# Designing a nanobody against an ASCH domain-containing protein from Chloroflexota

Target sequence: MKALNVDQPWAELIIQGSKTIELRKTRSHHRGILAIRATKTVLVPLCLEFGLEPANLAKGAIIGTVELIDLIEMTPERFAALREQHLSQMFVPGKWKWGWVLANPKRLPTPNPCGALPGMFTLPDEIAGQIRIIR

Starting nanobody, numbered sequentially along its chain: QVQLVESGGGLVQAGGSLRLSCAASRSISNIFLMGWYRQAPGKQRELVADIIKSGSTNYADSVKGRFTIARDNAKNTAYLQMNSLKPEDTAVYYCNALVVGRGNYKLWGQGTQVTVSS

Predicted complex (target, then binder):
């Protein structure tokens, strides 16, 4: 099972279903189940902008899964057209080249504490097995 | 239940033209993106072209200048005009649609064969 590191509050917004497109510099050939790991980074001004309490957000843990169903190559026009899905304010050329299209968010009953490699990584079999059982 | 239906494939000689059509079986107001992928035998499926509701297009480098994608939003139909066809364009061409809304989902057509003879 693949996992993606996402800073807060973006990780929470993804699992809530409010953020349905994740912006990345690079593409992926992965499709299907994607575990969302909330990093230890919490962007407090963004939490307040979205009415989220920073102290209540999970950190360093897998908080849920989504399905990665598509990738959209971003242009300034496509970025603007999808703002309600990615929730970002400013297009930065070369930074947000790809929109990762997400579907079917599912929250874990309890966050699963998990160490990580940077970016997208493969979960240890034990953690992946636990997520499959309780999702 | 929405389905995508491709038409317009066939056999054509190199240098010729074909026009593919893809229509949704029902009206869907939130089809954000329609596009075409192709797959040759023994190869991976690759993006050919796509278009969003507002008209912004994207093309694979291998087809730029030869293929044109267009869309009729009222009919939920996409068209791929393929000019200056080459034998390497031979593939099954699959229409797809990305629906964006309360939930995101993707639709695929059954594919239409395009064969370009030398």
């Amino acid at each position: 099972m693949k996992a993606l590191n996402v800073d807060q509050p973006w990780a929470e917004l993804i699992i809530q279903g409010s953020k349905t497109i994740e912006l990345r510099k690079t593409r992926s050939h992965h499709r299907g189940i994607l575990a969302i790991r909330a990093t230890k980074t919490v962007l407090v001004p963004l939490c307040l902008e979205f009415g989220l309490e920073p102290a209540n957000l999970a950190k360093g843990a897998i908080i849920g899964t989504v399905e990665l169903i598509d990738l959209i190559e971003m242009t300034p026009e496509r970025f603007a057209a999808l703002r309600e899905q990615h929730l970002s304010q400013m297009f930065v050329p070369g930074k947000w080249k790809w929109g990762w299209v997400l579907a079917n968010p599912k929250r874990l009953p309890t966050p699963n504490p998990c160490g990580a490699l940077p970016g997208m990584f493969t979960l240890p079999d034990e953690i992946a097995g636990q997520i499959r059982i309780i999702r | 239940q929405v389905q995508l239906v491709e038409s317009g494939g066939g056999l054509v000689q190199a240098g010729g033209s074909l026009r593919l059509s893809c229509a949704a079986s029902r009206s869907i107001s939130n089809i954000f993106l329609m596009g075409w992928y192709r797959q040759a035998p023994g190869k991976q499926r690759e993006l050919v072209a796509d278009i969003i509701k507002s008209g912004s297009t994207n093309y694979a480098d291998s087809v730029k200048g030869r293929f044109t994608i267009a869309r009729d939003n009222a009919k939920n139909t996409a068209y791929l005009q393929m000019n200056s066809l080459k034998p390497e364009d031979t593939a099954v061409y699959y229409c797809n649609a990305l629906v964006v809304g309360r939930g995101n989902y993707k639709l695929w057509g059954q594919g239409t064969q395009v064969t370009v003879s030398s």

The structures and binding effects described here, however plausible, are computed predictions rather than measurements.

## CDR1 and CDR2 at the target's helical surface

The binder's Asp50, in CDR2, forms a salt bridge with the target's Arg78. Would swapping the parent sequence, our best design so far, for the p.Asp50Thr candidate improve our hit? No, the prediction is a setback. The binder adopts a different pose, with Thr50 lying against the target's Gly51 and hydrogen bonding to its backbone. Losing the charge that pairs with Arg78 probably loosens the original arrangement.

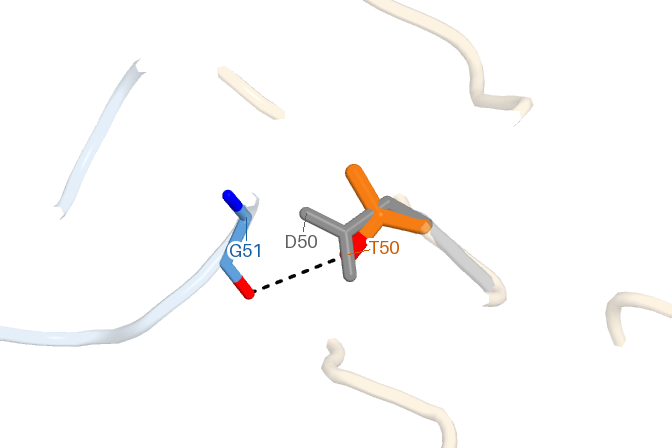
Close-up of p.Asp50Thr by the target's Gly51, with the old binder laid onto the new pose, the old side chain gray, the new one orange and the target blue. Here and below, any dashes link polar atoms that lie close in one sampled model; the discussion ignores those that don't recur across predictions.

Phe32 in CDR1 rests against Ala81 and Leu82 in a target helix. If the binder carried p.Phe32His, would binding get stronger? No, it is predicted to weaken sharply, and no reliable binding arrangement emerges. Histidine keeps a ring but is smaller and more polar, which likely suits this hydrophobic patch poorly.

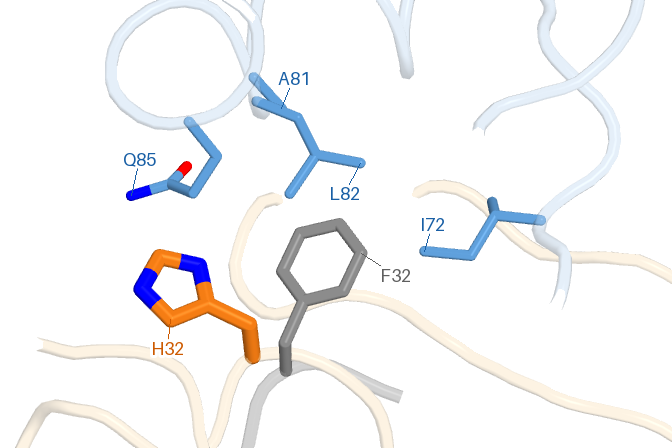
The p.Phe32His substitution with the target's Ile72, Ala81, Leu82 and Gln85.

Ser56 in CDR2 hydrogen bonds to the target's Arg78 through both backbone and side chain. Is binding preserved in the p.Ser56Gly candidate? Yes, predicted binding is essentially preserved. Gly56 only grazes the target's Glu77, while the binder's Ile52 gains contact with that residue. Serine's bonds may add little, or the new packing may compensate.

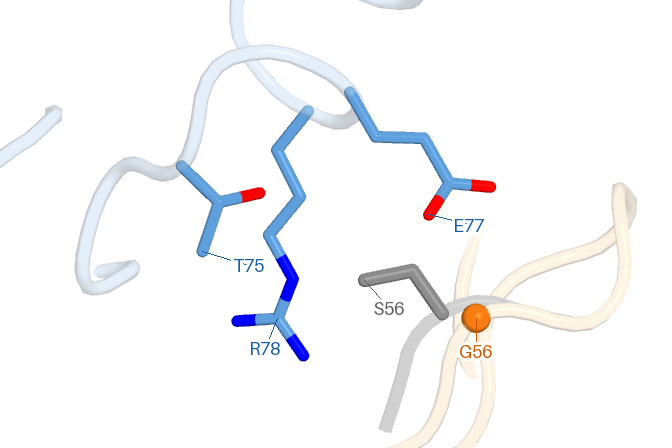
The p.Ser56Gly substitution beside the target's Thr75, Glu77 and Arg78.

Leu33 in CDR1 just brushes the target's Ile72 and Arg78. Would moving to p.Leu33Ser improve our hit? No, it is computed to be a lateral change. Ser33 has no lasting target contact, and the binder's Leu98 gains packing against the target's Asp70. Meanwhile the binder loses Phe32's contact with Ala81, along with Asp50's salt bridge and Ser56's backbone bond to Arg78. The contacts do not explain why these losses cost so little.

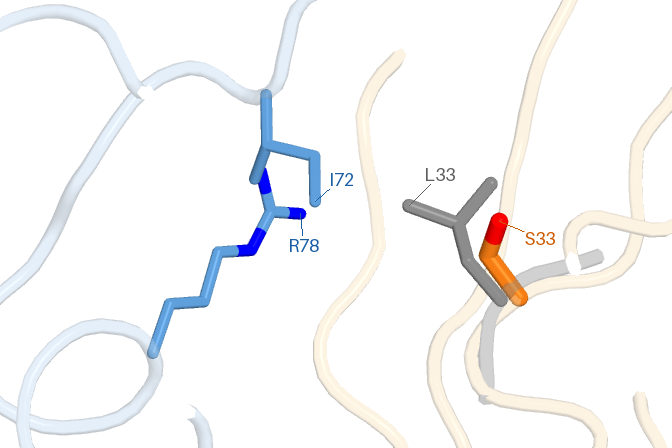
The p.Leu33Ser substitution near the target's Ile72 and Arg78.

## CDR3 against the target's strands

The binder's Leu98 nestles against Ile72 and Val101 in the target's strands. Would p.Leu98Phe strengthen binding? No, predicted binding is much weaker, and the binder finds no dependable pose. Both side chains are hydrophobic, so shape is the likely issue: a rigid ring may not fit where branched leucine does.

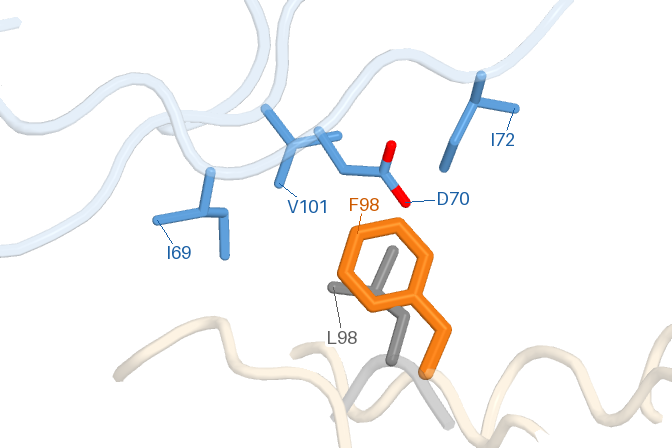
The p.Leu98Phe substitution with the target's Ile69, Asp70, Ile72 and Val101.

Lys106 in CDR3 lies along the target's Asp70 and forms a salt bridge with it. Does binding survive p.Lys106Thr? No, it is greatly reduced in the prediction, which leaves the binder's placement uncertain. Threonine has neither lysine's reach nor its positive charge, so it probably cannot secure this part of the interface.

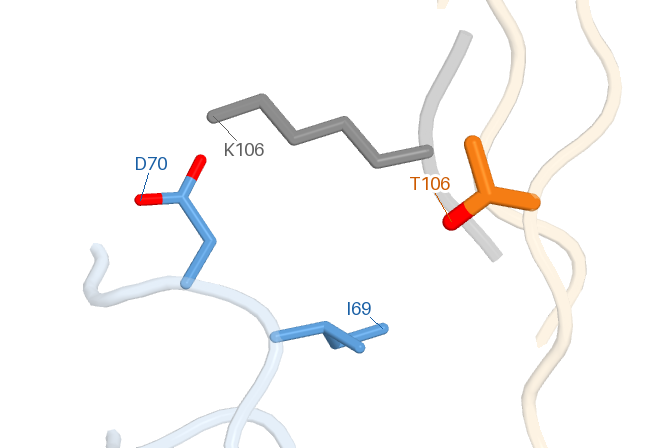
The p.Lys106Thr substitution beside the target's Ile69 and Asp70.

## Around the target's Arg78 and Ala81

Thr57 in CDR2 makes only glancing contact with the target's Arg78. Would the p.Thr57Arg candidate improve on the parent sequence? No, the predicted change is lateral. Arg57 is just as marginal a contact, suggesting that its long side chain can stay clear of the target's like charge.

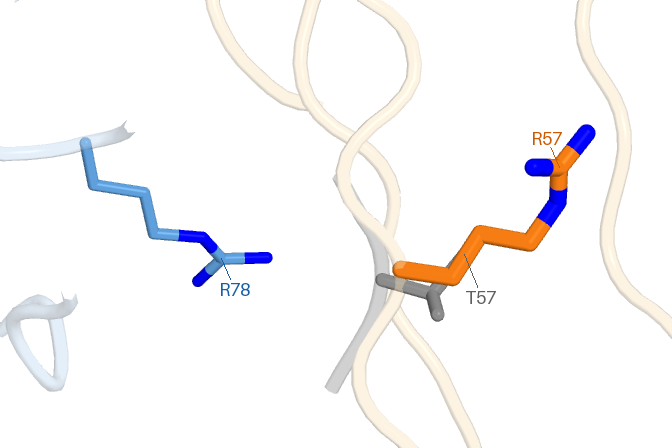
The p.Thr57Arg substitution near the target's Arg78.

The parent sequence, still the starting nanobody, has Phe32 against the target's Ala81 and Leu82. If it carried p.Phe32Asp, would binding get stronger? No, it is expected to weaken instead. Asp32 holds no consistent contact, and the binder's Asn104 loses a hydrogen bond to the target's Thr20. As with histidine, a polar replacement seems unable to cover this nonpolar surface.

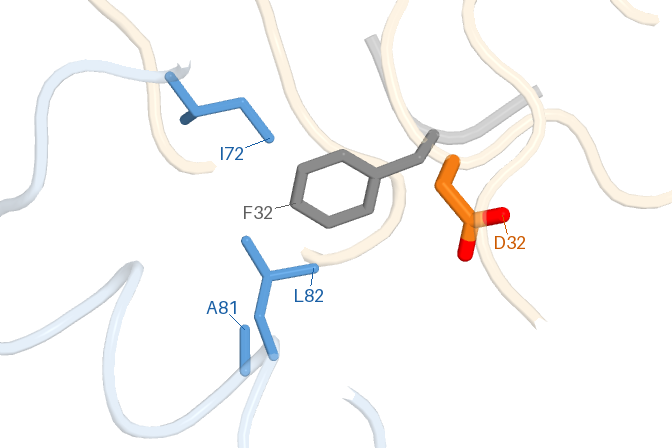
The p.Phe32Asp substitution with the target's Ile72, Ala81 and Leu82.

Ser54 in CDR2 hydrogen bonds to the target's Glu77. Is binding retained with p.Ser54Leu? Yes, the modelled binding is about the same. Leu54 gives up that bond and merely skims the target's Ala81. An exposed hydrogen bond competes with water, which may be why this one is dispensable.

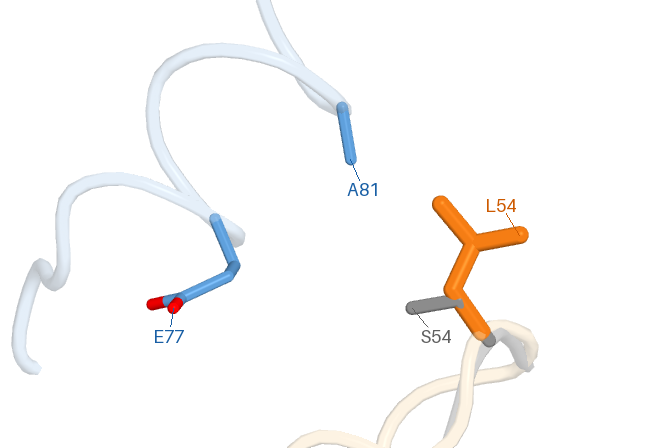
The p.Ser54Leu substitution near the target's Glu77 and Ala81.

Asn58 in CDR2 sits at the fringe of the target's Glu73 and Arg78. Would adopting p.Asn58Leu improve our hit? Yes, the prediction is an improvement. Leu58 packs against both residues. Although their tips are charged, glutamate and arginine have hydrocarbon stems, and leucine probably gains by covering them. This candidate becomes the parent sequence.

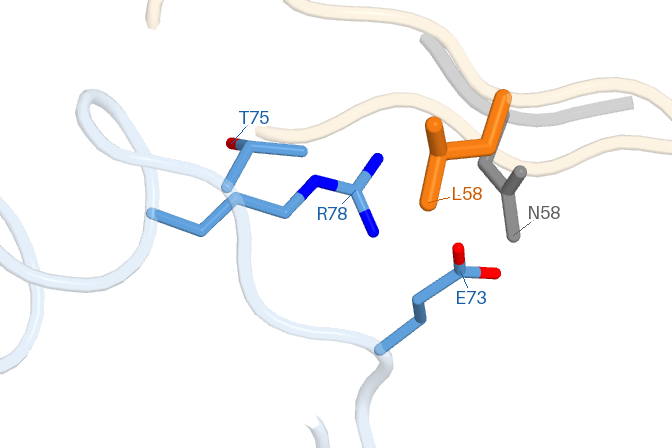
The p.Asn58Leu substitution with the target's Glu73, Thr75 and Arg78.

In this new parent sequence, the binder's Ser56 leans on the target's Glu77 and makes a backbone hydrogen bond to Arg78. Would p.Ser56Asp make binding stronger? Yes, it is predicted to get stronger. Asp56 keeps both contacts and adds a salt bridge with Arg78 and a hydrogen bond to the target's Thr75. These gains apparently outweigh the nearby negative charge of Glu77. A position that tolerates glycine can thus still have something to offer. The substitution is carried forward alongside p.Asn58Leu.

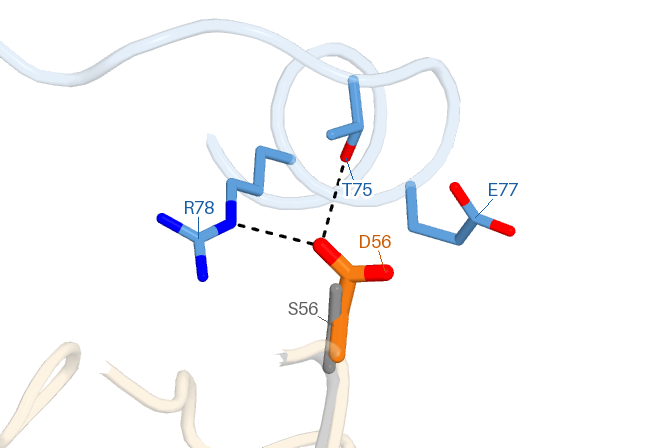
The p.Ser56Asp substitution among the target's Thr75, Glu77 and Arg78.

## Position 98 and the CDR1 loop

The binder's Leu98 still sits against the target's Ile72 and Val101. Is binding preserved in the p.Leu98Glu candidate? No, predicted binding falls steeply, with no trustworthy model of the complex. Glutamate would bring a charge onto hydrophobic side chains and near the target's acidic Asp70, and both are likely to be costly.

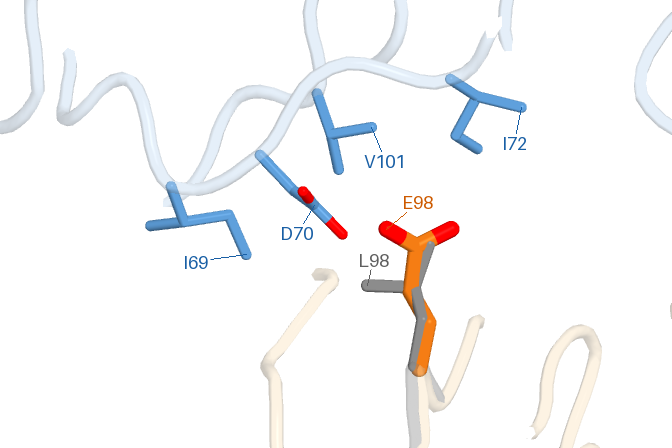
The p.Leu98Glu candidate laid onto the parent sequence's pose, with the target's Ile69, Asp70, Ile72 and Val101.

Ile28 in CDR1 has no persistent contact with the target. Would switching to p.Ile28Val improve our hit? No, the computed result is a sideways step. Val28 also stays off the target, so trimming one carbon presumably leaves the interface undisturbed.

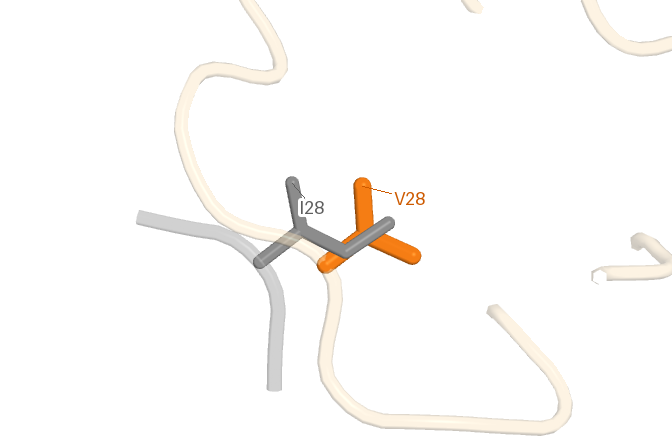
The p.Ile28Val substitution, with no target residue close enough to draw.

Nearby in CDR1, Ile31 likewise makes no regular target contact. If the binder carried p.Ile31Leu, would binding strengthen? No, it is expected to stay about the same. Leu31 remains unengaged, and exchanging one isomer for another probably matters little away from the interface.

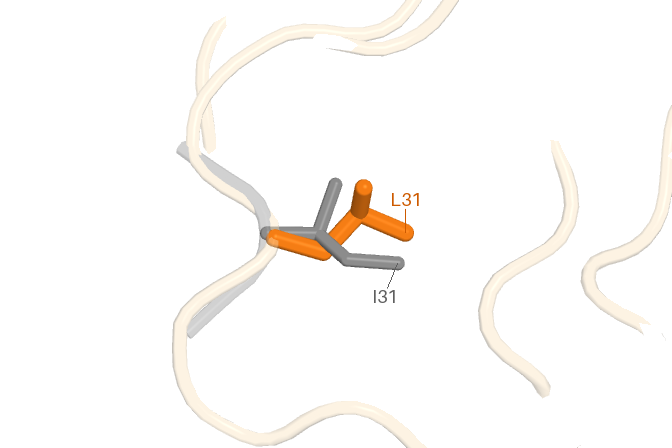
The p.Ile31Leu substitution, with no target residue within drawing range.

Leu98 in CDR3 meets the target's Ile72 and Val101 in a parent sequence that now includes Asp56 and Leu58. Does binding hold up with p.Leu98Phe in this setting? No, predicted binding is reduced, though less drastically than before. Phe98 lies against the target's Ile69, Asp70 and Ile72 but leaves Val101. The altered CDR2 may help hold the binder in place, yet the ring still appears to fit less well than leucine.

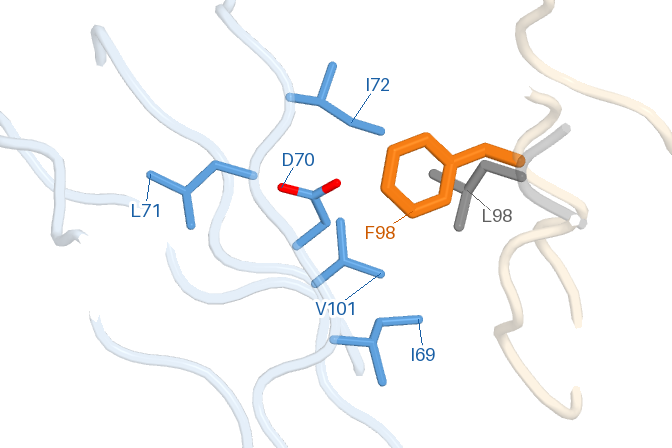
The p.Leu98Phe substitution with the target's Ile69, Asp70, Leu71, Ile72 and Val101.

## From the target's Arg78 to Gln85

Ile52 in CDR2 presses against the target's Arg78. Would replacing the parent sequence with the p.Ile52Leu candidate improve our hit? No, it is a predicted setback. Leu52 still packs against Arg78, but the binder's Asp56 loses its hydrogen bond to the target's Thr75. Isoleucine branches closer to the backbone, and that shape may help position the neighboring loop.

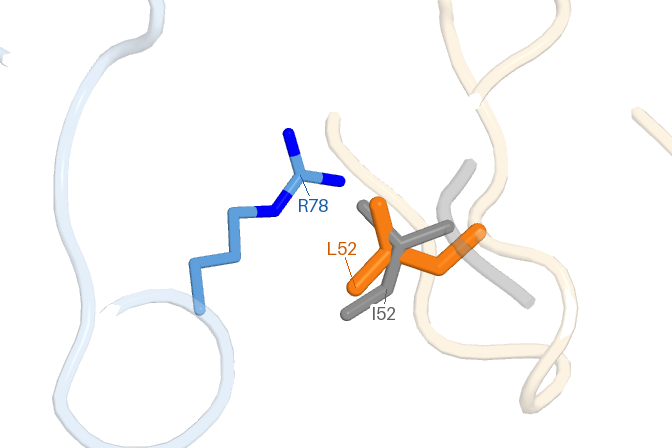
The p.Ile52Leu substitution beside the target's Arg78.

The binder's Asp50 retains its salt bridge with the target's Arg78. Would p.Asp50Trp give stronger binding? No, the prediction is far weaker binding. Trp50 hardly reaches Arg78, and the pose shifts. The binder also loses Phe32's packing against Ala81, Ile52's against Arg78, and Asp56's bond to Thr75. Like threonine, tryptophan removes the charge, and its bulk probably displaces neighboring contacts too.

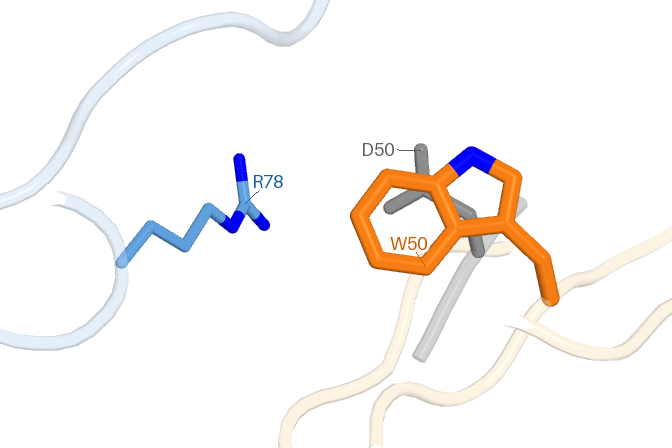
The p.Asp50Trp substitution beside the target's Arg78.

Val100 in CDR3 contacts Leu82 and Gln85 in a target helix. Is binding preserved in the p.Val100Ile candidate? It is preserved and improved, according to the prediction. Ile100 packs against Gln85 but no longer against Leu82, and the binder's Asn104 loses its bond to the backbone of the target's Thr20. The extra carbon may fill space better, but the contacts themselves do not account for the gain. This substitution is kept.

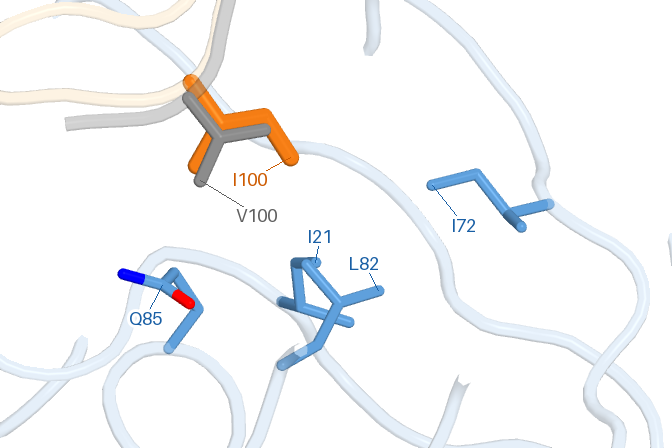
The p.Val100Ile substitution with the target's Ile21, Ile72, Leu82 and Gln85.

## What the predictions favor against this target

The best design combines p.Ser56Asp, p.Asn58Leu and p.Val100Ile. Its interface is modelled with confidence, and it is predicted to bind far better than the starting nanobody.

Its sequence is: QVQLVESGGGLVQAGGSLRLSCAASRSISNIFLMGWYRQAPGKQRELVADIIKSGDTLYADSVKGRFTIARDNAKNTAYLQMNSLKPEDTAVYYCNALVIGRGNYKLWGQGTQVTVSS

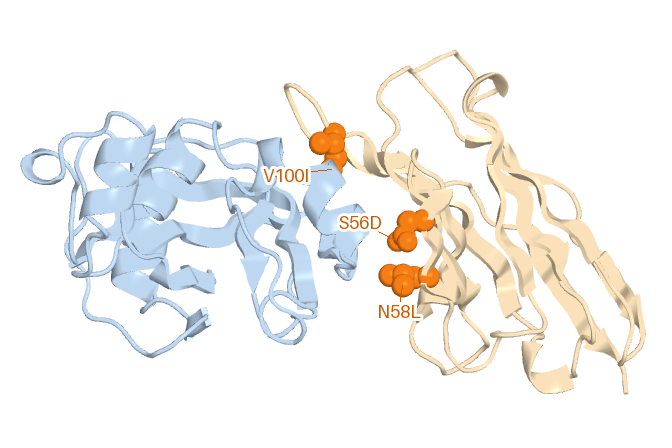
The whole final complex, with the target pale blue, the binder pale orange and the side chains that differ from the start as orange spheres.

The predictions favor surrounding the target's Arg78 with both charge and packing. In CDR2, Asp50 and Asp56 supply salt bridges, while Ile52 and Leu58 lie against the arginine. Asp56 and Leu58 also engage the target's Thr75.

The target's hydrophobic surface appears to want closely matched nonpolar partners: the binder's Phe32 over Ile72, Ala81 and Leu82, and its Leu98 over Ile72 and Val101. Beside the target's Gln85, isoleucine is preferred to valine at binder position 100. The target's Asp70 favors a long, positive partner, supplied by Lys106. The binder's Asn104 hydrogen bonds to the target's Thr20 and the backbone of Leu102, though its importance is untested.

Binder positions 28, 31, 33, 54 and 57 tolerate the single substitution tried at each, without predicted benefit. The changes to avoid, on these predictions, are removing the charge at 50 or 106, making 32 polar, placing a ring or an acid at 98, and exchanging isoleucine for leucine at 52.